Nanobody designs against a bacterial YlxR domain-containing protein

The target is a bacterial YlxR domain-containing protein: MSRKHVPIRFCVGCGKRSPKQELIRIRVDAKGSLVVGEQGEGRGAYLHNDPSCWEAFGARKGLVRSLRRSVERDVRQALVRKLAGTAKQD

The starting nanobody, numbered sequentially along its chain: QVQLVESGGGLVRTGGSLRLSCAASGSPSGYFFMKWYRQAPGLQREWIATIGSSGGTRYASSVEGRFTGSRENEETVYLYLNNLEPEDTAVYYCEVIEIKPFKSYWGQGTQVTVSS

Backbone model:
Amino acid sequence: MSRKHVPIRFCVGCGKRSPKQELIRIRVDAKGSLVVGEQGEGRGAYLHNDPSCWEAFGARKGLVRSLRRSVERDVRQALVRKLAGTAKQD
Amino acid sequence: QVQLVESGGGLVRTGGSLRLSCAASGSPSGYFFMKWYRQAPGLQREWIATIGSSGGTRYASSVEGRFTGSRENEETVYLYLNNLEPEDTAVYYCEVIEIKPFKSYWGQGTQVTVSS
Repeated sequence: MSRKHVPIRFCVGCGKRSPKQELIRIRVDAKGSLVVGEQGEGRGAYLHNDPSCWEAFGARKGLVRSLRRSVERDVRQALVRKLAGTAKQD
Repeated sequence: QVQLVESGGGLVRTGGSLRLSCAASGSPSGYFFMKWYRQAPGLQREWIATIGSSGGTRYASSVEGRFTGSRENEETVYLYLNNLEPEDTAVYYCEVIEIKPFKSYWGQGTQVTVSS
């Protein structure tokens, strides 16, 4: 009988553990912006795909341990805007 | 591949209510979130609500308090439109965002018309 192995990650918004498949992977690109994606070099951080977790992440300051770096509030909030869809079309 | 069906639009009197639905099928995981938009004639498309995979919600200020989104199950999200006014007349669109792979899908829209 084979065993199921589901990787578990912390959400950087709420701090709760979830199966990795339930989480959005984010990473820092070469320009220092946060981007969503499973592919790409560097360490990833994970977020639930819920607005409350996005808002919590955007409001925090300082080190993101899974990224091993501080991420500025403006950069975090840019990601939150992309996820929430608050940008208006011209 | 995700198949997306919007429904629930129609003609309603001022002060009335409607329930819109967005059904997405064919997702391998069921882990996706949904956004609602609307577009009135001659205006730009406006984001109005986001419903997360766990049921969390966020609304545009223009509809907060009158519209309520909820997640029925892994495939279906509702948007309850209450206290409708003629300015709510628009085509309402659902965008479904799958997270593995990260990809979005759009419906054809459903017309809501509010008469006096």

All structures and shifts in binding described here come from prediction, not experiment.

The first step puts aspartate in place of Ser54 and lysine in place of Arg58, both in the binder's CDR2. Ser54 hydrogen-bonds to the target's Asp50, while Arg58 forms a salt bridge with its Glu55 and touches Pro51 and Ala84. The variant is predicted to bind more weakly, so the start remains the running best. Its placement is uncertain, but an aspartate beside Asp50 could be repelled, and lysine has less reach than arginine.

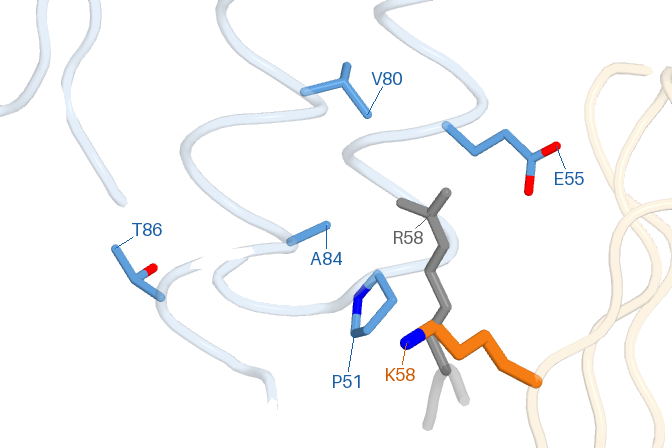
Lysine in place of Arg58 near the target's Pro51, Glu55 and Ala84, with the old side chain gray, the new one orange and target residues blue. Throughout, dashed lines are the polar contacts of just the one model drawn; the discussion ignores those that don't recur across predictions.

Next comes methionine in place of Phe102, a CDR3 residue resting against the target's Val36 and Leu83. Predicted binding is weaker, with no dependable pose. A flexible chain probably covers this hydrophobic patch less well than a flat ring.

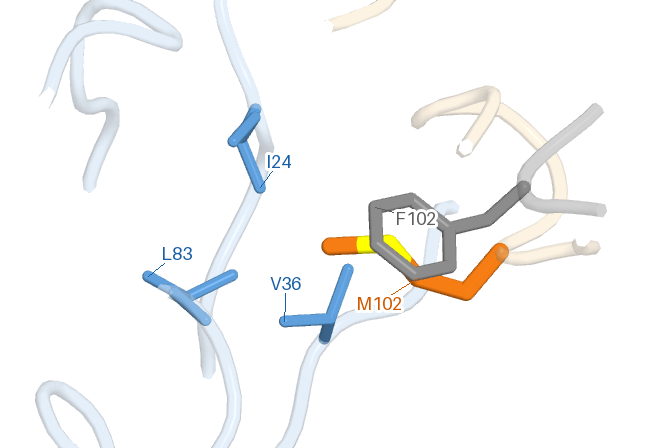
Methionine at 102, overlaid on the earlier pose by the target's Ile24, Val36 and Leu83.

The third step tries threonine in place of Gly52, where CDR2 grazes the target's Asn49, Asp50 and Pro51. This design is predicted to bind more weakly. It cannot be placed reliably, but there may be no room for a branched side chain.

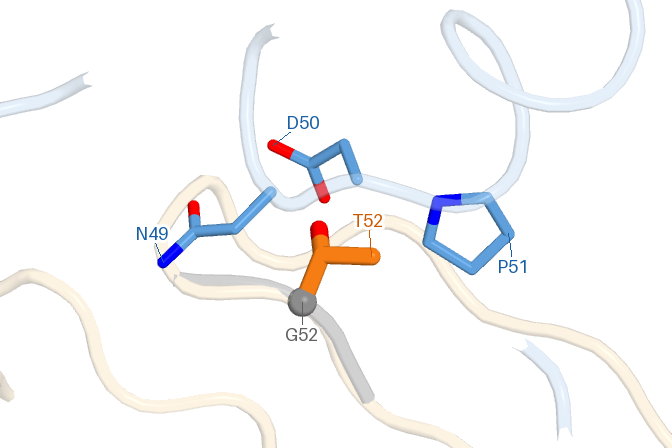
Threonine at 52, overlaid on the earlier pose by the target's Asn49, Asp50 and Pro51.

Further along CDR2, leucine goes in place of Gly56, whose backbone hydrogen-bonds to the target's Asp50. The prediction is weaker binding and an unsettled pose. The turn may need a backbone shape that glycine adopts most easily.

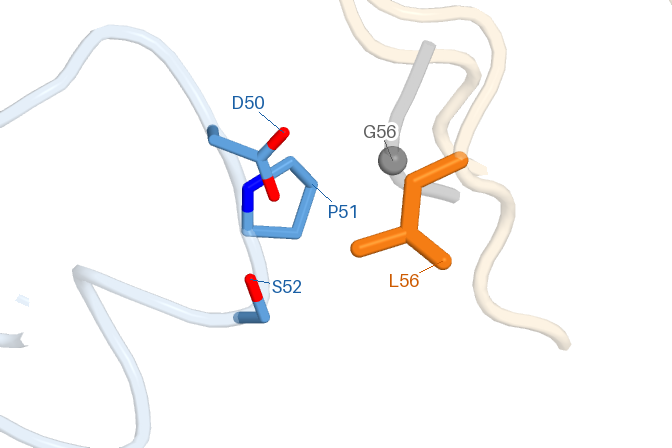
Leucine at 56 near the target's Asp50, Pro51 and Ser52.

Step five combines arginine in place of Ser53, aspartate in place of Glu98 and leucine in place of Ile99. Ser53 makes a backbone-to-backbone hydrogen bond with the target's Asn49. In CDR3, Glu98 has no lasting contact, while Ile99 lies against the target's Glu22, Ile24 and Asn49. Together they are predicted to weaken binding. No trustworthy pose emerges, and no single change can be blamed.

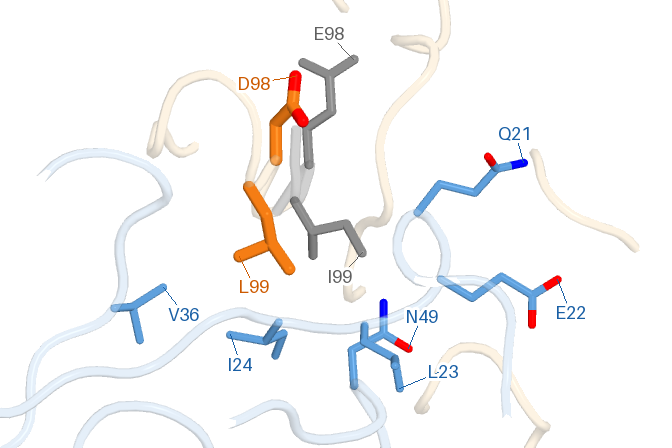
Aspartate at 98 and leucine at 99, overlaid on the earlier pose by the target's Glu22, Ile24 and Asn49.

Step six puts arginine in place of Lys100, which touches the target's Gln21 from CDR3. It is predicted to bind more tightly and becomes the running best. Arg100 forms a salt bridge with the target's Glu38, hydrogen-bonds to the backbone of Lys20 and Leu23, and leans on Lys20 and Gln21. Its broad, charged tip can serve several acceptors at once, which likely outweighs two lost contacts: binder Thr50 with target Pro51, and binder Gly56 with target Asp50.

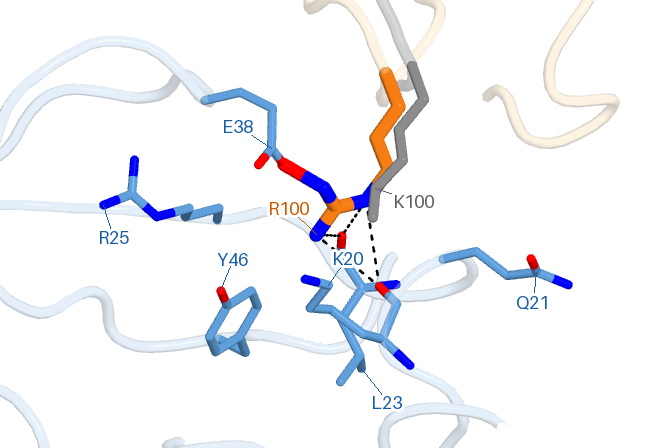
Arginine at 100 among the target's Lys20, Gln21, Leu23 and Glu38.

In CDR1, arginine is then tried in place of Tyr31, which lies against the target's Gln21 and Glu22. The result is predicted to bind more weakly. Arg31 touches only Glu22, without a salt bridge, and the binder's Phe32 loses a backbone hydrogen bond to the target's Asn49, although the two CDR2 contacts return. The ring's coverage seems more useful here than a charge.

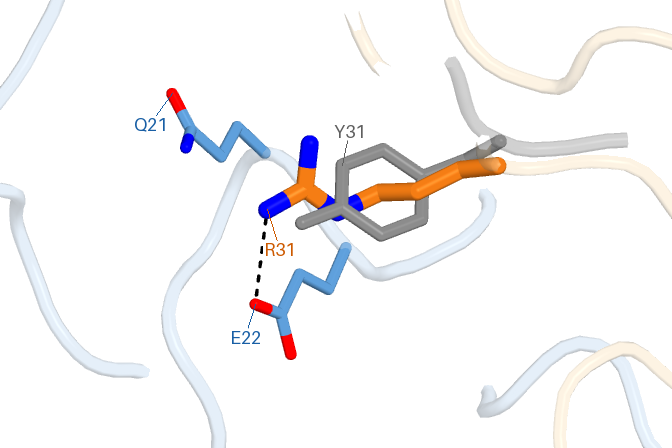
Arginine at 31 beside the target's Gln21 and Glu22.

Step eight pairs leucine in place of Ser54, now only brushing the target's Asn49 and Asp50, with methionine in place of Arg58, the partner of its Glu55. Predicted binding is about the same, and neither change is kept. Leu54 lies against the target's His48 and Asp50 and bonds to Asp50 through its backbone. Met58 touches the target's Pro51 and Ala84 but cannot form the salt bridge, so gains and losses may cancel.

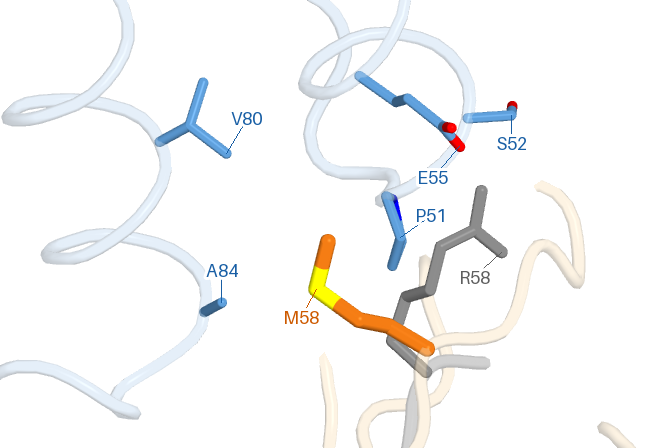
Methionine at 58 near the target's Pro51, Glu55 and Ala84.

The ninth step puts arginine in place of Gly30, a CDR1 residue with no consistent target contact. Predicted binding is essentially unchanged, and Gly30 stays. The arginine finds no lasting partner either, which probably explains the lack of benefit.

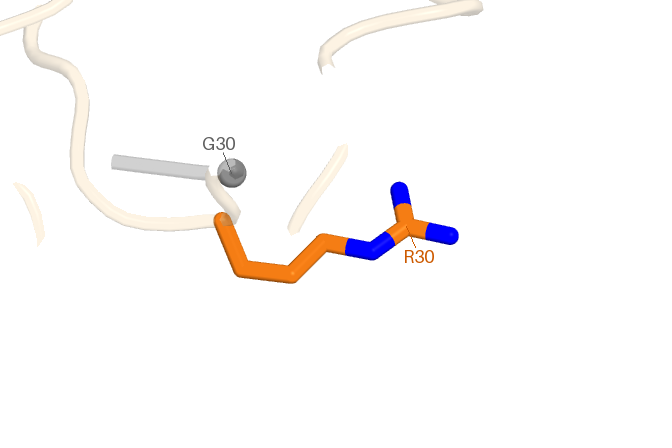
Arginine at 30, with no target residue close enough to draw.

Step ten puts glycine in place of Ser53, which holds the target's Asn49 by both backbone and side chain, and lysine in place of Arg100, the partner of its Glu38. The pair is predicted to bind more tightly and becomes the running best. Gly53 keeps the backbone bond, and the binder's Ser54 and Gly56 gain backbone bonds to the target's Asp50. Lys100 retains the salt bridge and the bond to the target's Leu23. Since this design differs from the start only by Gly53, that glycine accounts for its advantage over the start, perhaps by letting CDR2 settle around Asp50.

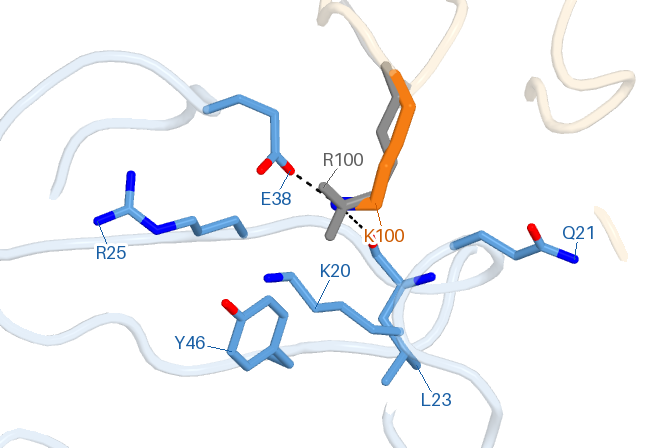
Lysine in place of Arg100 among the target's Gln21, Leu23 and Glu38.

The next step introduces methionine in place of Phe33, threonine in place of Ser54 and tryptophan in place of Arg58. Phe33, in CDR1, contacts the target's Asn49, Trp54 and Leu83, while the other two hold its Asp50 and Glu55. This variant is predicted to bind much more weakly and has no reliable pose. Losing a central ring and a salt bridge together may be too costly.

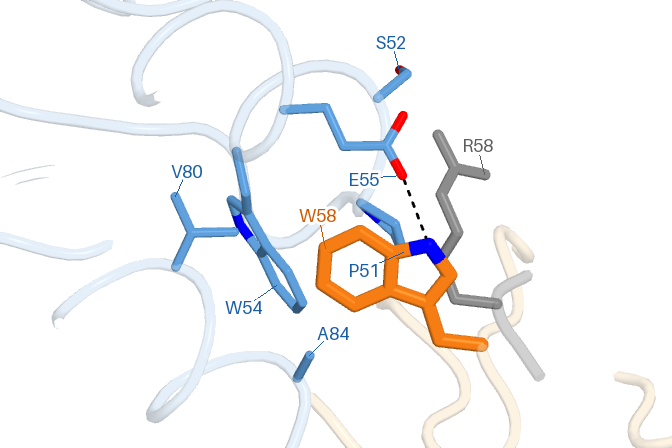
Tryptophan at 58 near the target's Pro51, Trp54 and Glu55.

Step twelve tries tryptophan in place of Phe33, tyrosine in place of Lys35 and isoleucine in place of Ser54. Phe33 and Ser54 make the contacts just described, and Lys35 hydrogen-bonds to the backbone of the target's Lys82 and Leu83, at a helix end. Predicted binding is far weaker, with the placement unresolved. Two bulkier rings could crowd the interface, and tyrosine lacks the positive charge that suits a helix's exposed carbonyls.

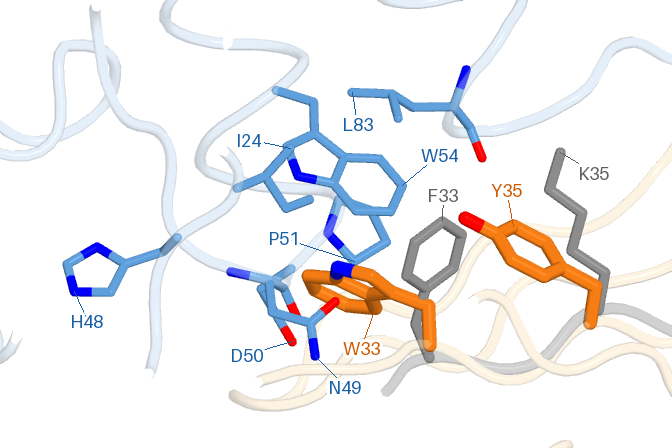
Tryptophan at 33 and tyrosine at 35, overlaid on the earlier pose by the target's Asn49, Trp54 and Leu83.

Step thirteen revisits arginine in place of Gly30, still without a regular contact, now alongside Gly53. It is predicted to bind more weakly. The pose shifts: Arg30 forms a salt bridge with the target's Glu38 and hydrogen-bonds to its Gln21, Leu23 and Asn49, while the binder's Tyr31 leaves the target's Gln21 and Glu22 for Ile24, Val36 and Glu38. The new contacts apparently do not repay the rearrangement.

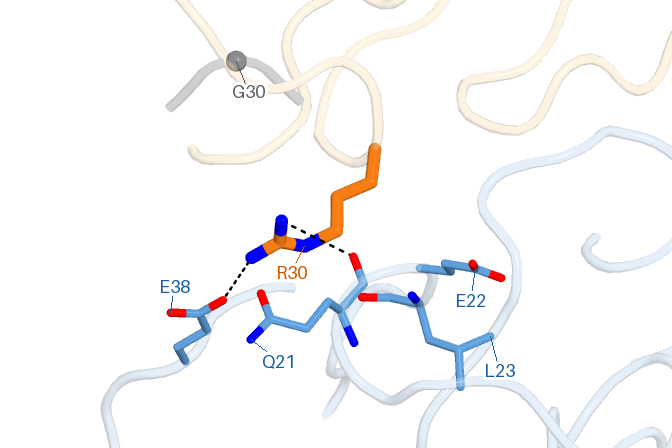
Arginine at 30 by the target's Gln21, Glu22, Leu23 and Glu38, with the old binder overlaid on the new pose.

Step fourteen puts asparagine in place of Lys35, tyrosine in place of Gly52 and asparagine in place of Gly53. Lys35 holds the target's helix end, and the glycines lie beside its Asn49. The design is predicted to bind much more weakly. Its pose is doubtful, though crowding in CDR2 and a shorter, uncharged residue at 35 are both plausible causes.

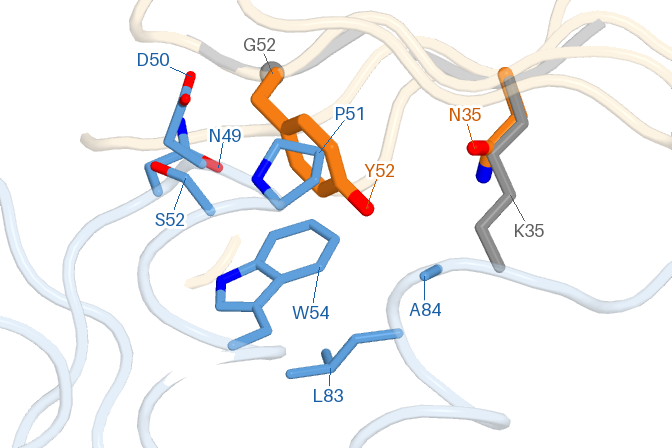
Asparagine at 35 and tyrosine at 52, overlaid on the earlier pose by the target's Asn49, Pro51 and Leu83.

Alanine in place of Gly56 is then paired with glycine in place of Phe102. Gly56 bonds to the target's Asp50, and Phe102 covers its Ile24, Val36 and Leu83. Predicted binding weakens sharply, leaving no credible pose. Removing the ring likely uncovers the hydrophobic patch, and alanine may also strain the turn.

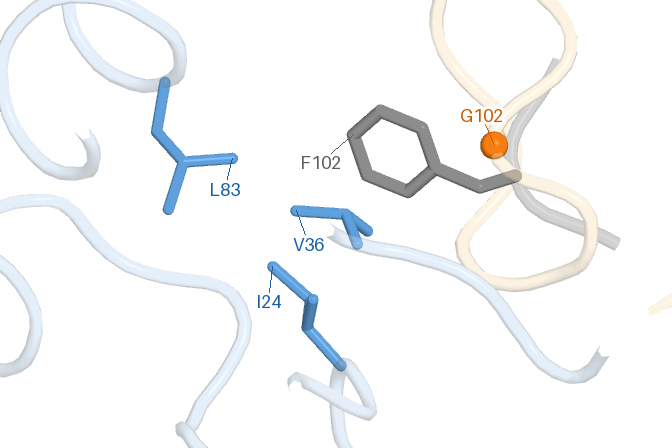
Glycine at 102, overlaid on the earlier pose by the target's Ile24, Val36 and Leu83.

Step sixteen puts valine in place of both Lys35, which bonds to the target's Lys82 and Leu83, and Lys100, which engages its Gln21, Leu23 and Glu38. The variant is predicted to bind far more weakly and cannot be positioned with confidence. Short, nonpolar side chains presumably leave those acceptors without partners.

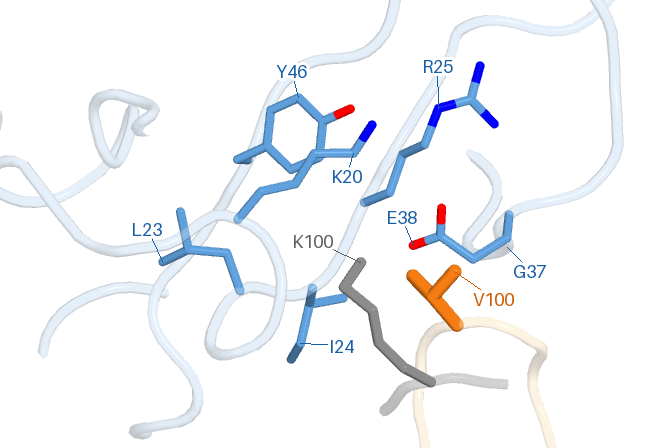
Valine at 100, overlaid on the earlier pose by the target's Lys20, Leu23 and Glu38.

Step seventeen tries arginine in place of Gly53, backbone partner of the target's Asn49, and tyrosine in place of Lys100, charge partner of its Glu38. Much weaker binding is predicted, with an uncertain pose. Tyrosine cannot make the salt bridge, and arginine may disturb CDR2, but the effects cannot be separated.

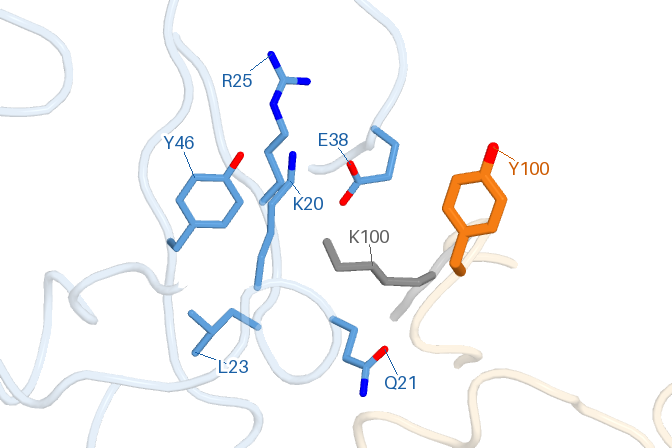
Tyrosine at 100, overlaid on the earlier pose by the target's Gln21, Leu23 and Glu38.

Step eighteen combines arginine in place of Gly30, leucine in place of Ser54 and valine in place of Thr57 in CDR2. Of these, only Ser54 has a steady contact, its backbone bond to the target's Asp50. The design is predicted to bind more tightly, and all three changes are kept. Arg30 now forms a salt bridge with the target's Glu22, Leu54 lies against its His48 and Asp50, and Val57 skims Pro51. Backbone bonds appear from the binder's Ser29 and Arg30 to the target's Asn49, and from binder Gly55 to target Asp50. Arg30 never helped alone and Leu54 gave no net gain with Met58, so the benefit may depend on the combination.

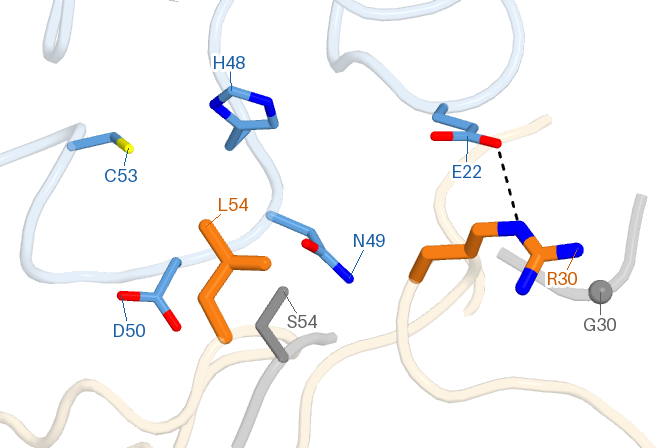
Arginine at 30 and leucine at 54 by the target's Glu22, His48, Asn49 and Asp50.

This design, carrying Arg30, Gly53, Leu54 and Val57, is the best overall. It has a confidently modelled interface and is predicted to bind much more tightly than the start: QVQLVESGGGLVRTGGSLRLSCAASGSPSRYFFMKWYRQAPGLQREWIATIGGLGGVRYASSVEGRFTGSRENEETVYLYLNNLEPEDTAVYYCEVIEIKPFKSYWGQGTQVTVSS

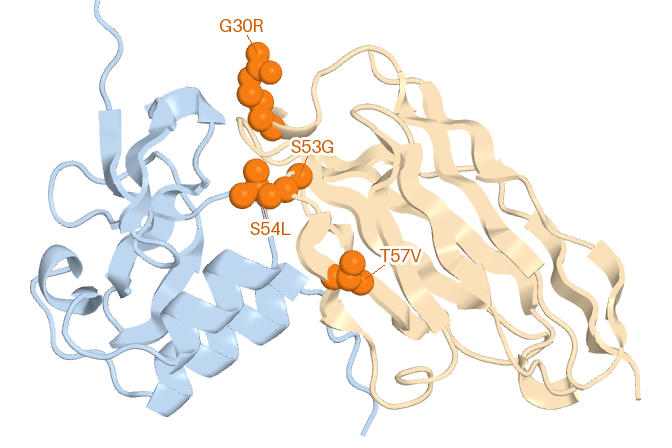
The final complex, with the target pale blue, the binder pale orange and side chains that differ from the start as orange spheres.

The predictions favor a binder whose CDR1 and CDR2 backbones hydrogen-bond to the target's Asn49 and Asp50, with glycine at binder positions 52, 53 and 56, and room for leucine at 54. They favor rings at binder position 31 against the target's Gln21 and Glu22, and at 102 over its Ile24, Val36 and Leu83. The binder's Phe33, Thr50, Ile99 and framework Trp47 also carry the modelled interface, though none was varied alone.

Long, positive side chains suit binder position 100, facing the target's Glu38, and appear to suit 35 at the helix end and 58 by the target's Glu55. Arginine at 30 is favored only in company with Leu54 and Val57. The predictions argue against adding bulk at 52 or 56, giving up the rings at 31 or 102 and, less certainly, placing an acid at 54 or neutral residues at 35 and 100.